# Fitting a nanobody to Partition protein C

How does a binder cover a hydrophobic patch while accommodating the charges beside it? The site on bacterial Partition protein C poses this problem. A helix, strands and connecting loops bring together leucine, valine and methionine side chains, glycine backbone, an acidic glutamate and a basic arginine.

The target sequence is: MLTTTAHVVTPKVFKELIAAGLVTSARVESGDKGLVTVVRVGMNERILGAARGGVRYFQSLDGAASALQSYGIMRFEVDIAHWVPKTAVRGYKSSPAAEAESEV

The starting nanobody is: EVQLVESGGGLVQPGRSLTLSCAASGFTIIGNIMGWYRQAPGKQRELVAAIQETDINYADSVKGRFTISRDNAKNSIYLQMNSLRPEDTALYYCAALAEVRGKEGLYWGQGTQVTVSS

Modelled complex:
């Protein structure tokens, strides 16, 4: 059985993948601990990882968009079917510390 | 062991042509992203051309003059450089984004020097 498996890549590899100019699509979607960023190249998908390893999660669309923009992705799809924004969570209060924490 | 070995660089006059080769070993180029990058003294490394399957991308500065190609049987990629100009002078690198033993990595060759001057 032939399967396509998404791979988590380091920020360096993710940046070079985009610089190669062969990304056919990009999207932001819900993951286990927040929003994740995914790009497609050919038949495969790559997920942006954290510098120390593992998946990089974002707690806001603005944060995810800022990261993608910094890598040169200016157009992407968003799938928030299962996303619960922090502003919609009862009792949530926005703070710089909370947003910075989620980016690690 | 993954290796990318460039060859074909040299000193050429403006307006002439040169073909670079990159032989890959330790992985297959089939299905993987292969590319050429260059770095001139005092400048950042920049993409020249990249290829995956039939998808090809060129830097604007080389469109119409350079052609990337591949030979799957020789596990190699090529860069045909026509109408060379002094500003094409740089160290040219072969690069691969490839999966090796289940882990995707970015690999670089040692570079081959291209010098365009009269």
């Amino acid at each position: 059985m032939l399967t396509t498996t998404a791979h988590v890549v380091t920020p360096k590899v993710f940046k070079e993948l985009i610089a190669a100019g062969l990304v056919t699509s990009a999207r932001v979607e819900s993951g286990d601990k927040g929003l994740v960023t995914v790009v497609r190249v050919g038949m495969n998908e790559r997920i942006l990882g954290a510098a120390r390893g593992g998946v990089r999660y974002f707690q806001s669309l603005d944060g995810a968009a800022s990261a993608l923009q910094s890598y040169g992705i200016m157009r992407f799809e968003v799938d928030i079917a299962h996303w619960v924004p922090k502003t919609a969570v009862r009792g949530y209060k926005s703070s710089p510390a909370a947003e910075a924490e989620s980016e690690v | 062991e993954v290796q990318l070995v460039e060859s074909g660089g040299g000193l050429v006059q403006p307006g002439r042509s040169l073909t670079l080769s990159c032989a890959a070993s330790g992985f297959t180029i089939i299905g993987n992203i292969m590319g050429w990058y260059r770095q001139a003294p005092g400048k950042q490394r920049e993409l020249v051309a990249a290829i995956q399957e039939t998808d090809i991308n060129y830097a604007d500065s080389v469109k119409g003059r350079f052609t990337i190609s591949r030979d799957n049987a020789k596990n190699s990629i090529y860069l045909q450089m026509n109408s060379l100009r002094p500003e094409d002078t740089a160290l040219y690198y072969c690069a691969a984004l490839a999966e090796v033993r289940g882990k995707e990595g970015l690999y670089w060759g040692q570079g081959t020097q291209v010098t365009v001057s009269s």

Every structure and binding outcome here comes from prediction, and none from measurement. The candidates form a ranked series, each made from and compared with the best design so far, called the reference. All edits are to the binder, whose variable loops are CDR1, CDR2 and CDR3.

## L106K

What does L106K do to the strength of the complex? Nothing notable is predicted, so the starting design remains the reference. The binder's Leu106, in CDR3, rests against Glu16 of the target helix. Lysine keeps that contact and adds a salt bridge. Elsewhere, binder Leu97 and Glu104 reach target Val13, while binder Ile33 loses target Val41. The cost of stripping water from the charges may offset their attraction.

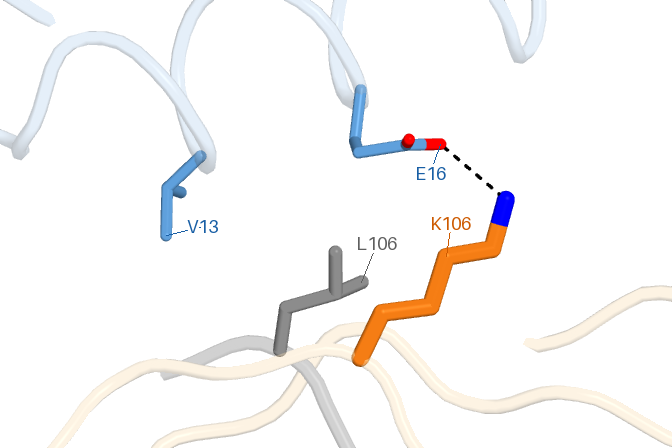
L106K is shown with the old side chain in gray, the new one in orange, and target Val13 and Glu16 in blue. In every panel, a dashed line is a polar contact in that particular model; only those that persist from model to model count as bonds in the text.

## N57Y and E104W

Is the candidate with N57Y and E104W a tighter or a looser binder than the reference? Looser, by prediction, and both edits are dropped. In the reference, Asn57 of CDR2 touches target Gly21, and Glu104 of CDR3 forms a salt bridge with target Arg46. Tryptophan cannot make that bridge, but the candidate has no reliable placement, and neither edit can be singled out.

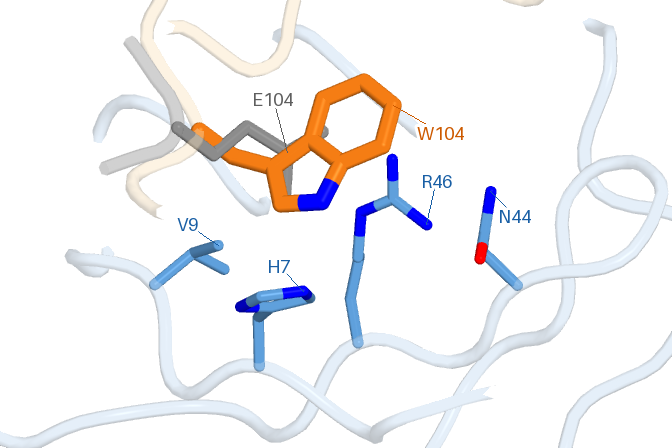
E104W is overlaid on the reference pose near target His7, Val9, Asn44 and Arg46.

## L97K

Is this binder improved by L97K? It appears not; predicted binding worsens, and leucine stays. Leu97 of CDR3 lies against Leu17 of the target helix. The lysine candidate's pose is uncertain, though a charge is plausibly costly in such nonpolar surroundings.

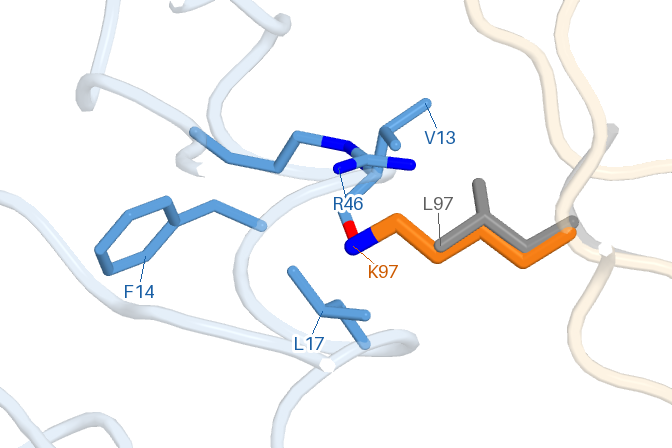
L97K is overlaid on the reference pose near target Val13, Phe14, Leu17 and Arg46.

## I56V and L106T

What do I56V and L106T do to the complex? Its computed strength hardly changes, and neither is kept. At position 56 in CDR2, isoleucine and valine alike only graze target Leu22. Binder Thr106 meets target Glu16 as leucine does, again suggesting that this position tolerates polar side chains.

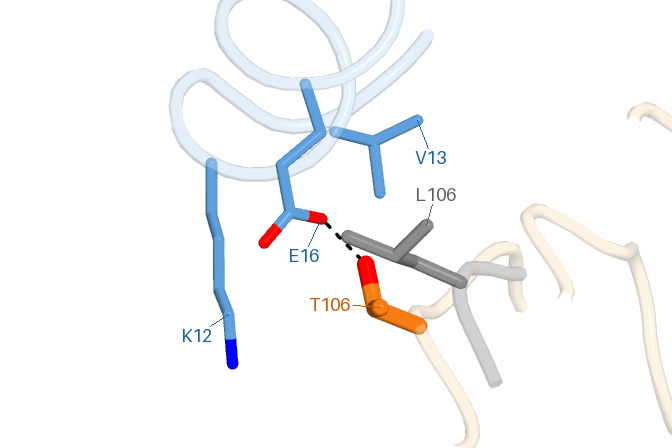
L106T is shown with target Lys12, Val13 and Glu16.

## L97E

Does L97E give a tighter or a looser binder? A looser one is predicted, so the reference stands. Glutamate replaces the leucine that touches target Leu17, and its own contacts cannot be assigned with confidence. Since both charge signs fare poorly, the likely problem is burying a charge at all.

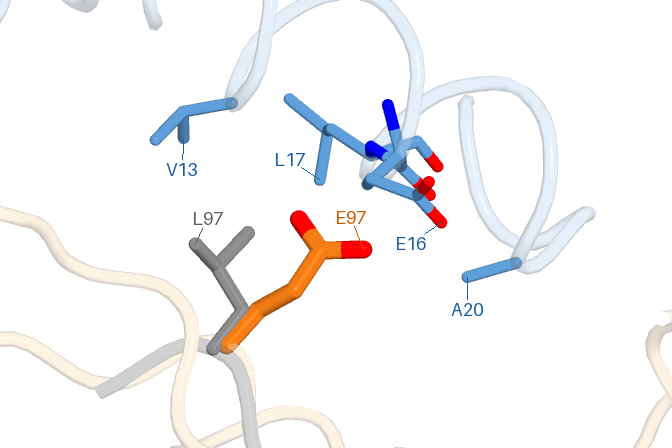
L97E is overlaid on the reference pose beside target Val13, Glu16, Leu17 and Ala20.

## Q52V and N57T

Do Q52V and N57T improve the binder? Apparently not; modelled binding weakens, and both are set aside. In the reference's CDR2, Gln52 touches target Val41 and Asn57 touches target Gly21. The edits exchange amides for short, branched side chains, but without a dependable pose, the contacts do not explain the loss.

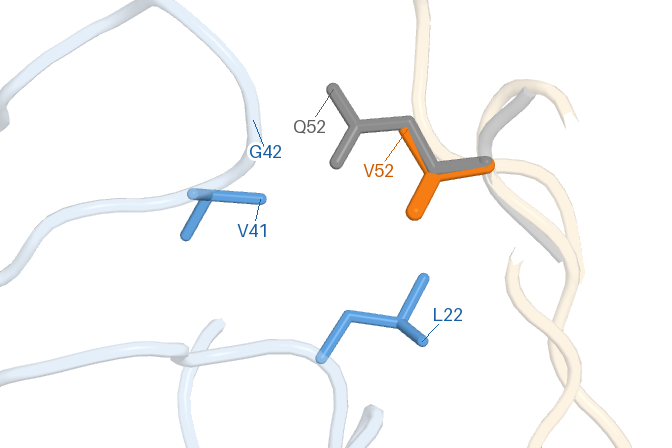
Q52V is overlaid on the reference pose near target Leu22, Val41 and Gly42.

## I56L

How does I56L affect the strength of the complex? The prediction shows no notable change, and isoleucine remains. Binder Ile56 only brushes target Leu22, so a similar side chain may have little to gain or lose, although the leucine's placement is uncertain.

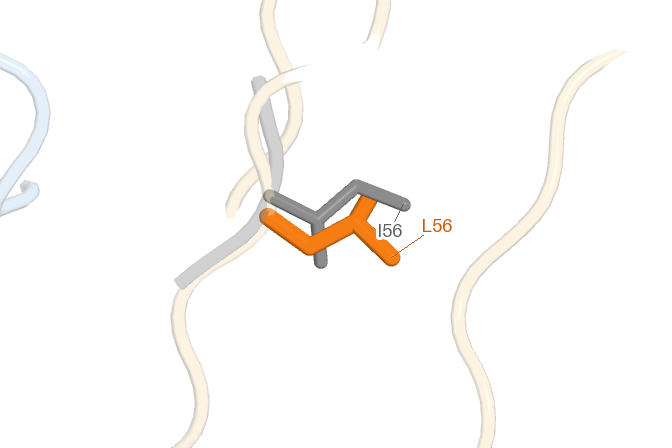
I56L is shown with no target residue close enough to be drawn.

## L97F

Relative to the reference, is the L97F candidate tighter or looser? Tighter, by prediction, and it becomes the reference. Where leucine touches only target Leu17, phenylalanine also reaches target Val13, Val41 and Arg46, spanning helix and strands. Tyr37 of the binder's framework gains a hydrogen bond to the backbone of target Ala20. The ring probably fills a largely nonpolar space that leucine underfills and that suits neither lysine nor glutamate.

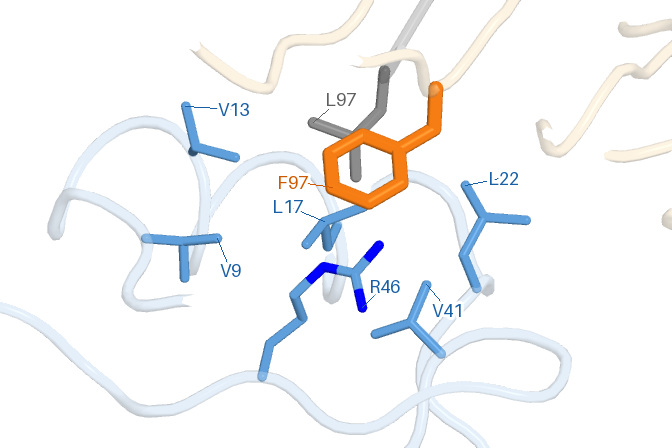
L97F is shown among target Val13, Leu17, Val41 and Arg46.

## N57R

Is the binder improved by N57R? It appears so, with a large predicted gain, and the edit is carried forward. In the current reference, binder Asn57 has no consistent partner. Arginine hydrogen-bonds to the backbone of target Gly21 and lies against target Thr24. Its reach and hydrogen-bond donors probably account for the gain, since no salt bridge appears.

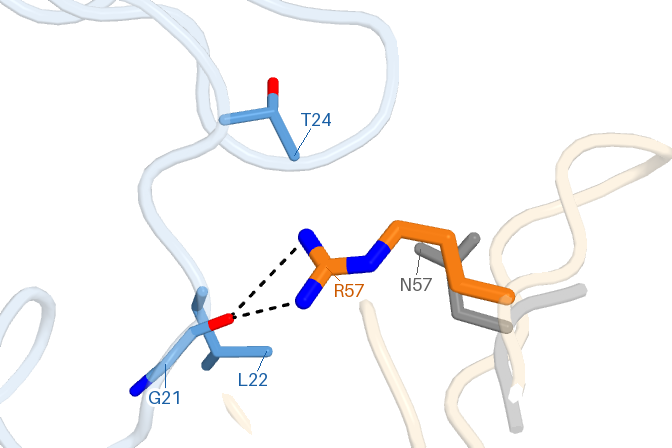
N57R is shown with target Gly21, Leu22 and Thr24.

## I33L

What does I33L do to the strength of the complex? Nothing notable is computed, so the reference keeps isoleucine. Ile33 of CDR1 touches target Val41, while leucine, which branches farther from the backbone, also meets target Leu22 and Gly42. Wider contact does not by itself ensure tighter predicted binding.

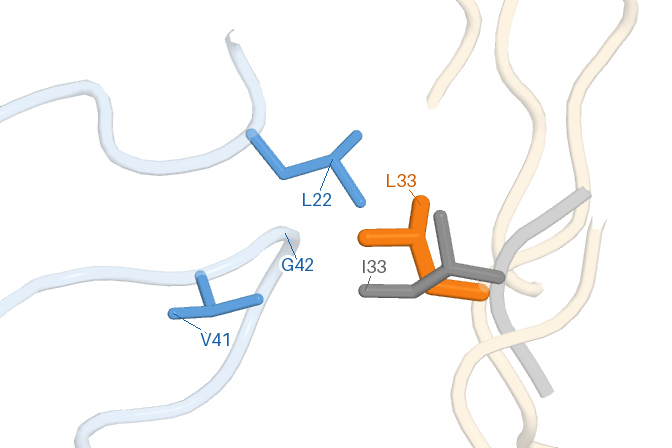
I33L is shown with target Leu22, Val41 and Gly42.

## F97E

Does F97E tighten or loosen binding? It is predicted to loosen it greatly, and phenylalanine stays. The edit removes the ring that covers target Val13, Leu17 and Val41, and no trustworthy pose emerges. The candidate probably pays both for lost packing and for a charge among hydrocarbon side chains.

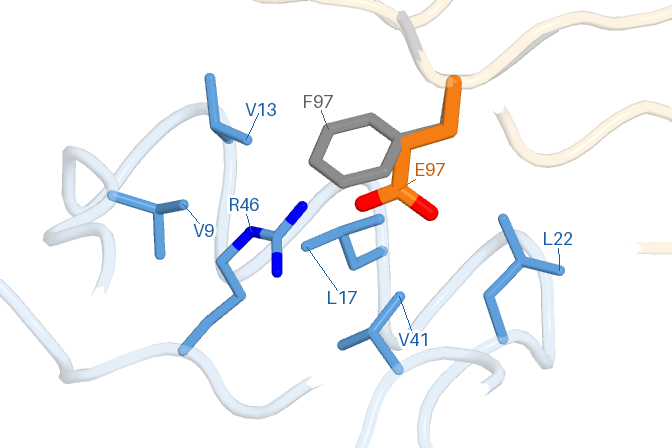
F97E is overlaid on the reference pose among target Val13, Leu17, Val41 and Arg46.

## E104Y

Does E104Y improve the binder? It seems not; predicted binding worsens, and glutamate is retained. Binder Glu104 forms a salt bridge with target Arg46. Tyrosine lies against target His7 and Arg46 and hydrogen-bonds to the arginine, but these contacts apparently cannot replace the pairing of opposite charges.

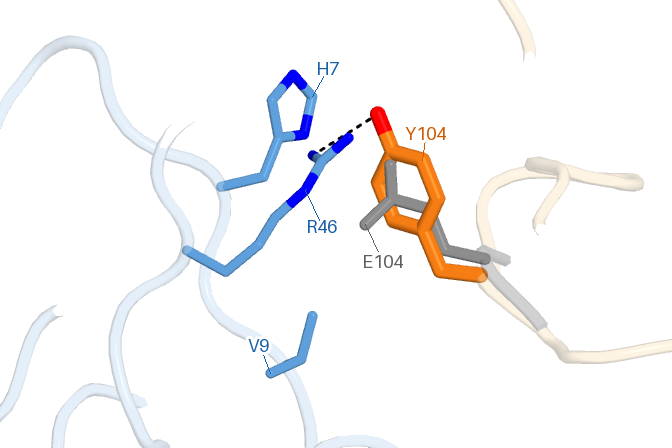
E104Y is shown with target His7, Val9 and Arg46.

## I33L and D55Y

What do I33L and D55Y together do to the complex? They are predicted to strengthen it, and both enter the reference. Binder Leu33 again extends from target Val41 to Leu22 and Gly42. In CDR2, Asp55 touches only target Met43, whereas tyrosine covers target Gly42 as well. The binder's framework Leu47 also gains contact with target Leu22.

Because I33L alone makes little difference to the same reference, the gain points to D55Y, possibly in cooperation with it. A flat ring plausibly suits this glycine and methionine surface better than a carboxylate does.

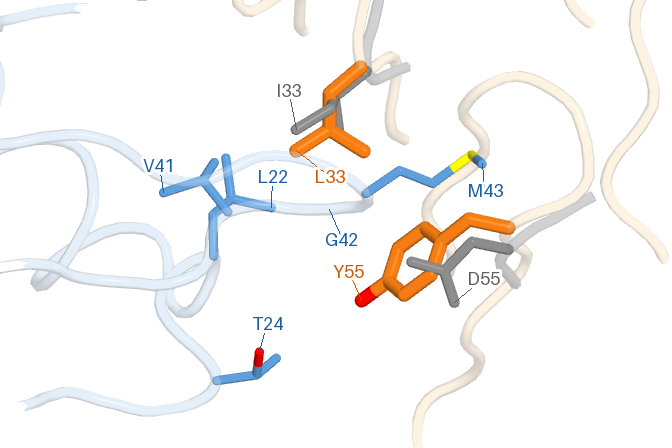
I33L and D55Y are shown with target Leu22, Val41, Gly42 and Met43.

## Y55P and L106I

Is the candidate with Y55P and L106I tighter or looser? Looser, as modelled, and neither edit is kept. Proline gives up the tyrosine's hold on target Gly42 and Met43, and binder Leu47 loses target Leu22. Binder Ile106 preserves leucine's contacts with target Glu16 and Leu17. This suggests Y55P is responsible, though the pair does not isolate it.

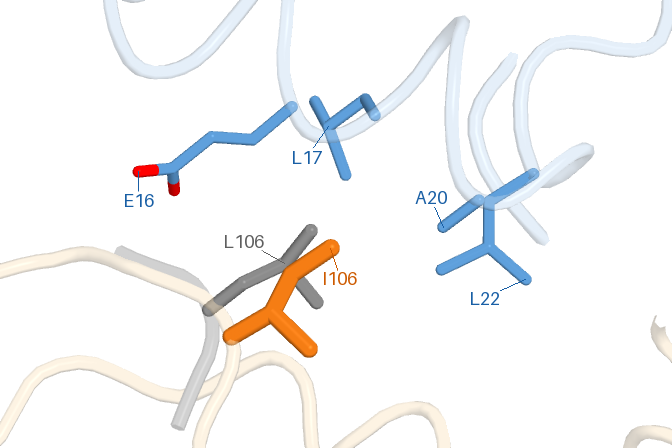
L106I is shown with target Glu16, Leu17, Ala20 and Leu22.

## R57G

Is the binder improved by R57G? It appears not; computed binding weakens, so arginine stays. With no side chain, glycine loses both the hydrogen bond to target Gly21 and the contact with target Thr24. This supports the inference that reach matters here.

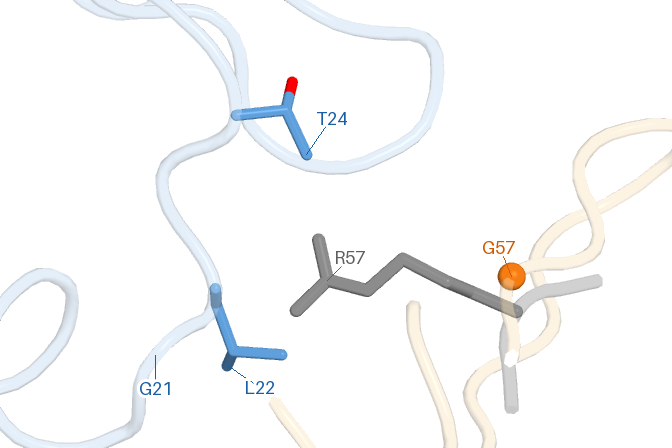
R57G is shown with target Gly21, Leu22 and Thr24.

## L33D and E53M

How do L33D and E53M affect the complex? They weaken it greatly in the prediction, and both are dropped. In the reference, binder Leu33 sits against target Leu22, Val41 and Gly42, and Glu53 of CDR2 touches target Met43. Aspartate on that nonpolar patch is a plausible cause, but the pose is unresolved and the edits are not separated.

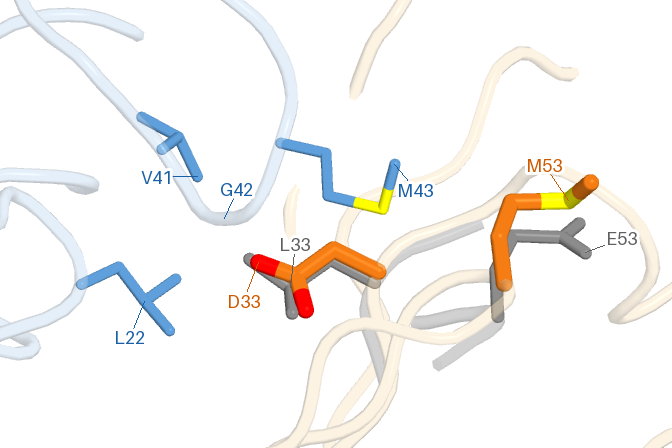
L33D and E53M are shown with target Leu22, Val41, Gly42 and Met43.

## L33Y

Does L33Y make a tighter or a looser binder? A looser one is expected, and leucine remains. Tyrosine meets the same target residues, Leu22, Val41 and Gly42, but the framework contacts change. Binder Tyr37 loses its packing and hydrogen bond with target Ala20 and instead touches target Leu22, which binder Leu47 no longer reaches. The larger ring may be disturbing the neighbouring fit.

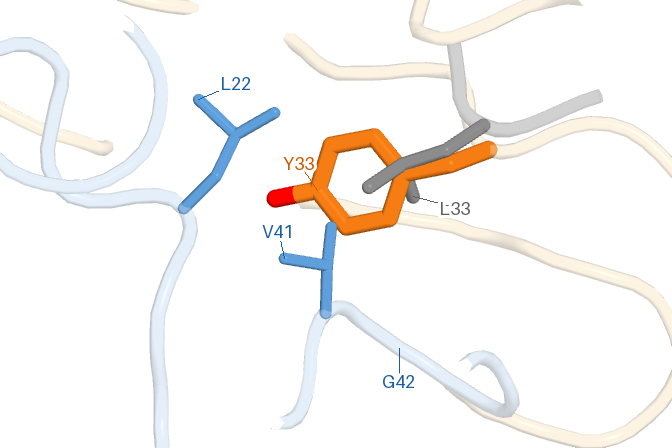
L33Y is shown with target Leu22, Val41 and Gly42.

## L33I and Y55S

Do L33I and Y55S improve the binder? Apparently not; predicted affinity falls, and the reference holds. Binder Ile33 keeps target Val41 and Gly42 but loses target Leu22, which also slips away from binder Leu47. Binder Ser55 keeps target Met43 but loses Gly42. Coverage thins at both positions, so either edit may contribute.

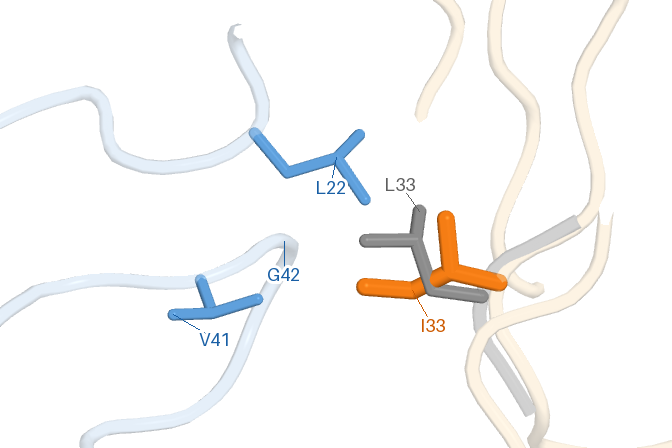
L33I is shown with target Leu22, Val41 and Gly42.

## F97E and E104W

What do F97E and E104W do to the strength of the complex? They sharply lower it in the prediction, and neither is adopted. Binder Glu97 still touches target Leu17 and takes over the salt bridge to target Arg46, but loses target Val13 and Val41. Binder Trp104 trades that bridge for packing against target His7, Val9 and Arg46.

Target Leu22 gains binder Leu106 and loses binder Leu47, while binder Gln52 loses its hydrogen bond to target Asn44. F97E alone already brings a large predicted loss, and relocating the salt bridge does not appear to make up for the missing phenylalanine.

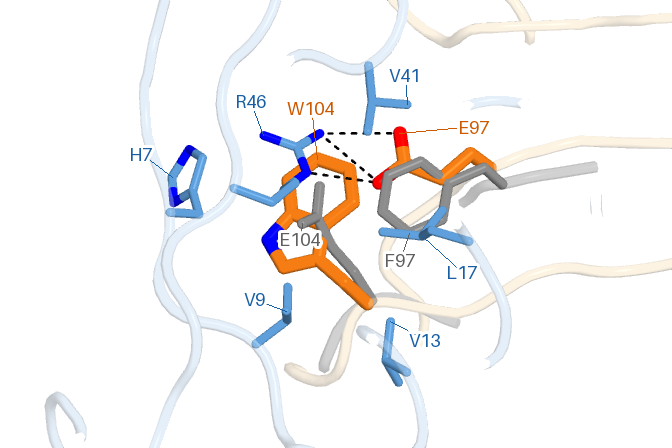
F97E and E104W are shown with target His7, Val9, Val13, Leu17, Val41 and Arg46.

## What this target wants from a binder

The best design carries I33L, D55Y, N57R and L97F: EVQLVESGGGLVQPGRSLTLSCAASGFTIIGNLMGWYRQAPGKQRELVAAIQETYIRYADSVKGRFTISRDNAKNSIYLQMNSLRPEDTALYYCAAFAEVRGKEGLYWGQGTQVTVSS

It is predicted to bind far better than the starting nanobody, and its interface is modelled with moderate confidence.

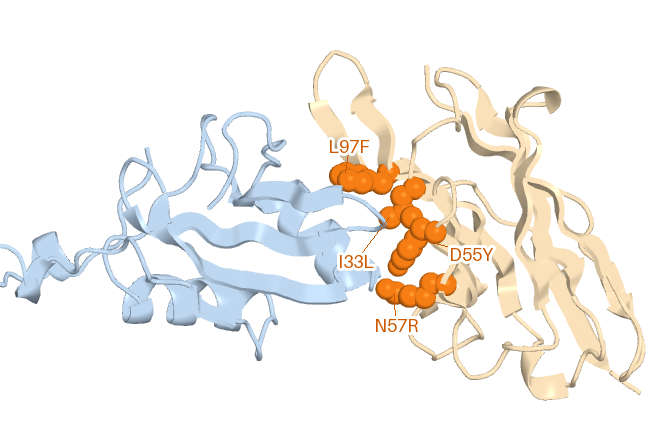
The whole final complex is shown with the target in pale blue, the binder in pale orange, and the side chains changed by I33L, D55Y, N57R and L97F as orange spheres.

The predictions favor a nonpolar core, with phenylalanine at binder position 97 spanning target Val13, Leu17, Val41 and Arg46. They also favor leucine at 33 paired with tyrosine at 55, together covering target Leu22 and Val41 through Met43.

Around this core they favor specific polar partners: arginine at binder position 57 for the backbone of target Gly21, and glutamate at 104 for target Arg46. Binder Tyr37, Leu47, Gln52 and Glu53 add supporting contacts, though no candidate tests any of them alone. Binder positions 56 and 106 look more permissive, and the edits tried there bring no gain.

The predictions disfavor a charge at binder position 97 and probably at 33, tyrosine's bulk at 33, small side chains at 57 and probably at 55, and exchanging the salt bridge at 104 for aromatic contact.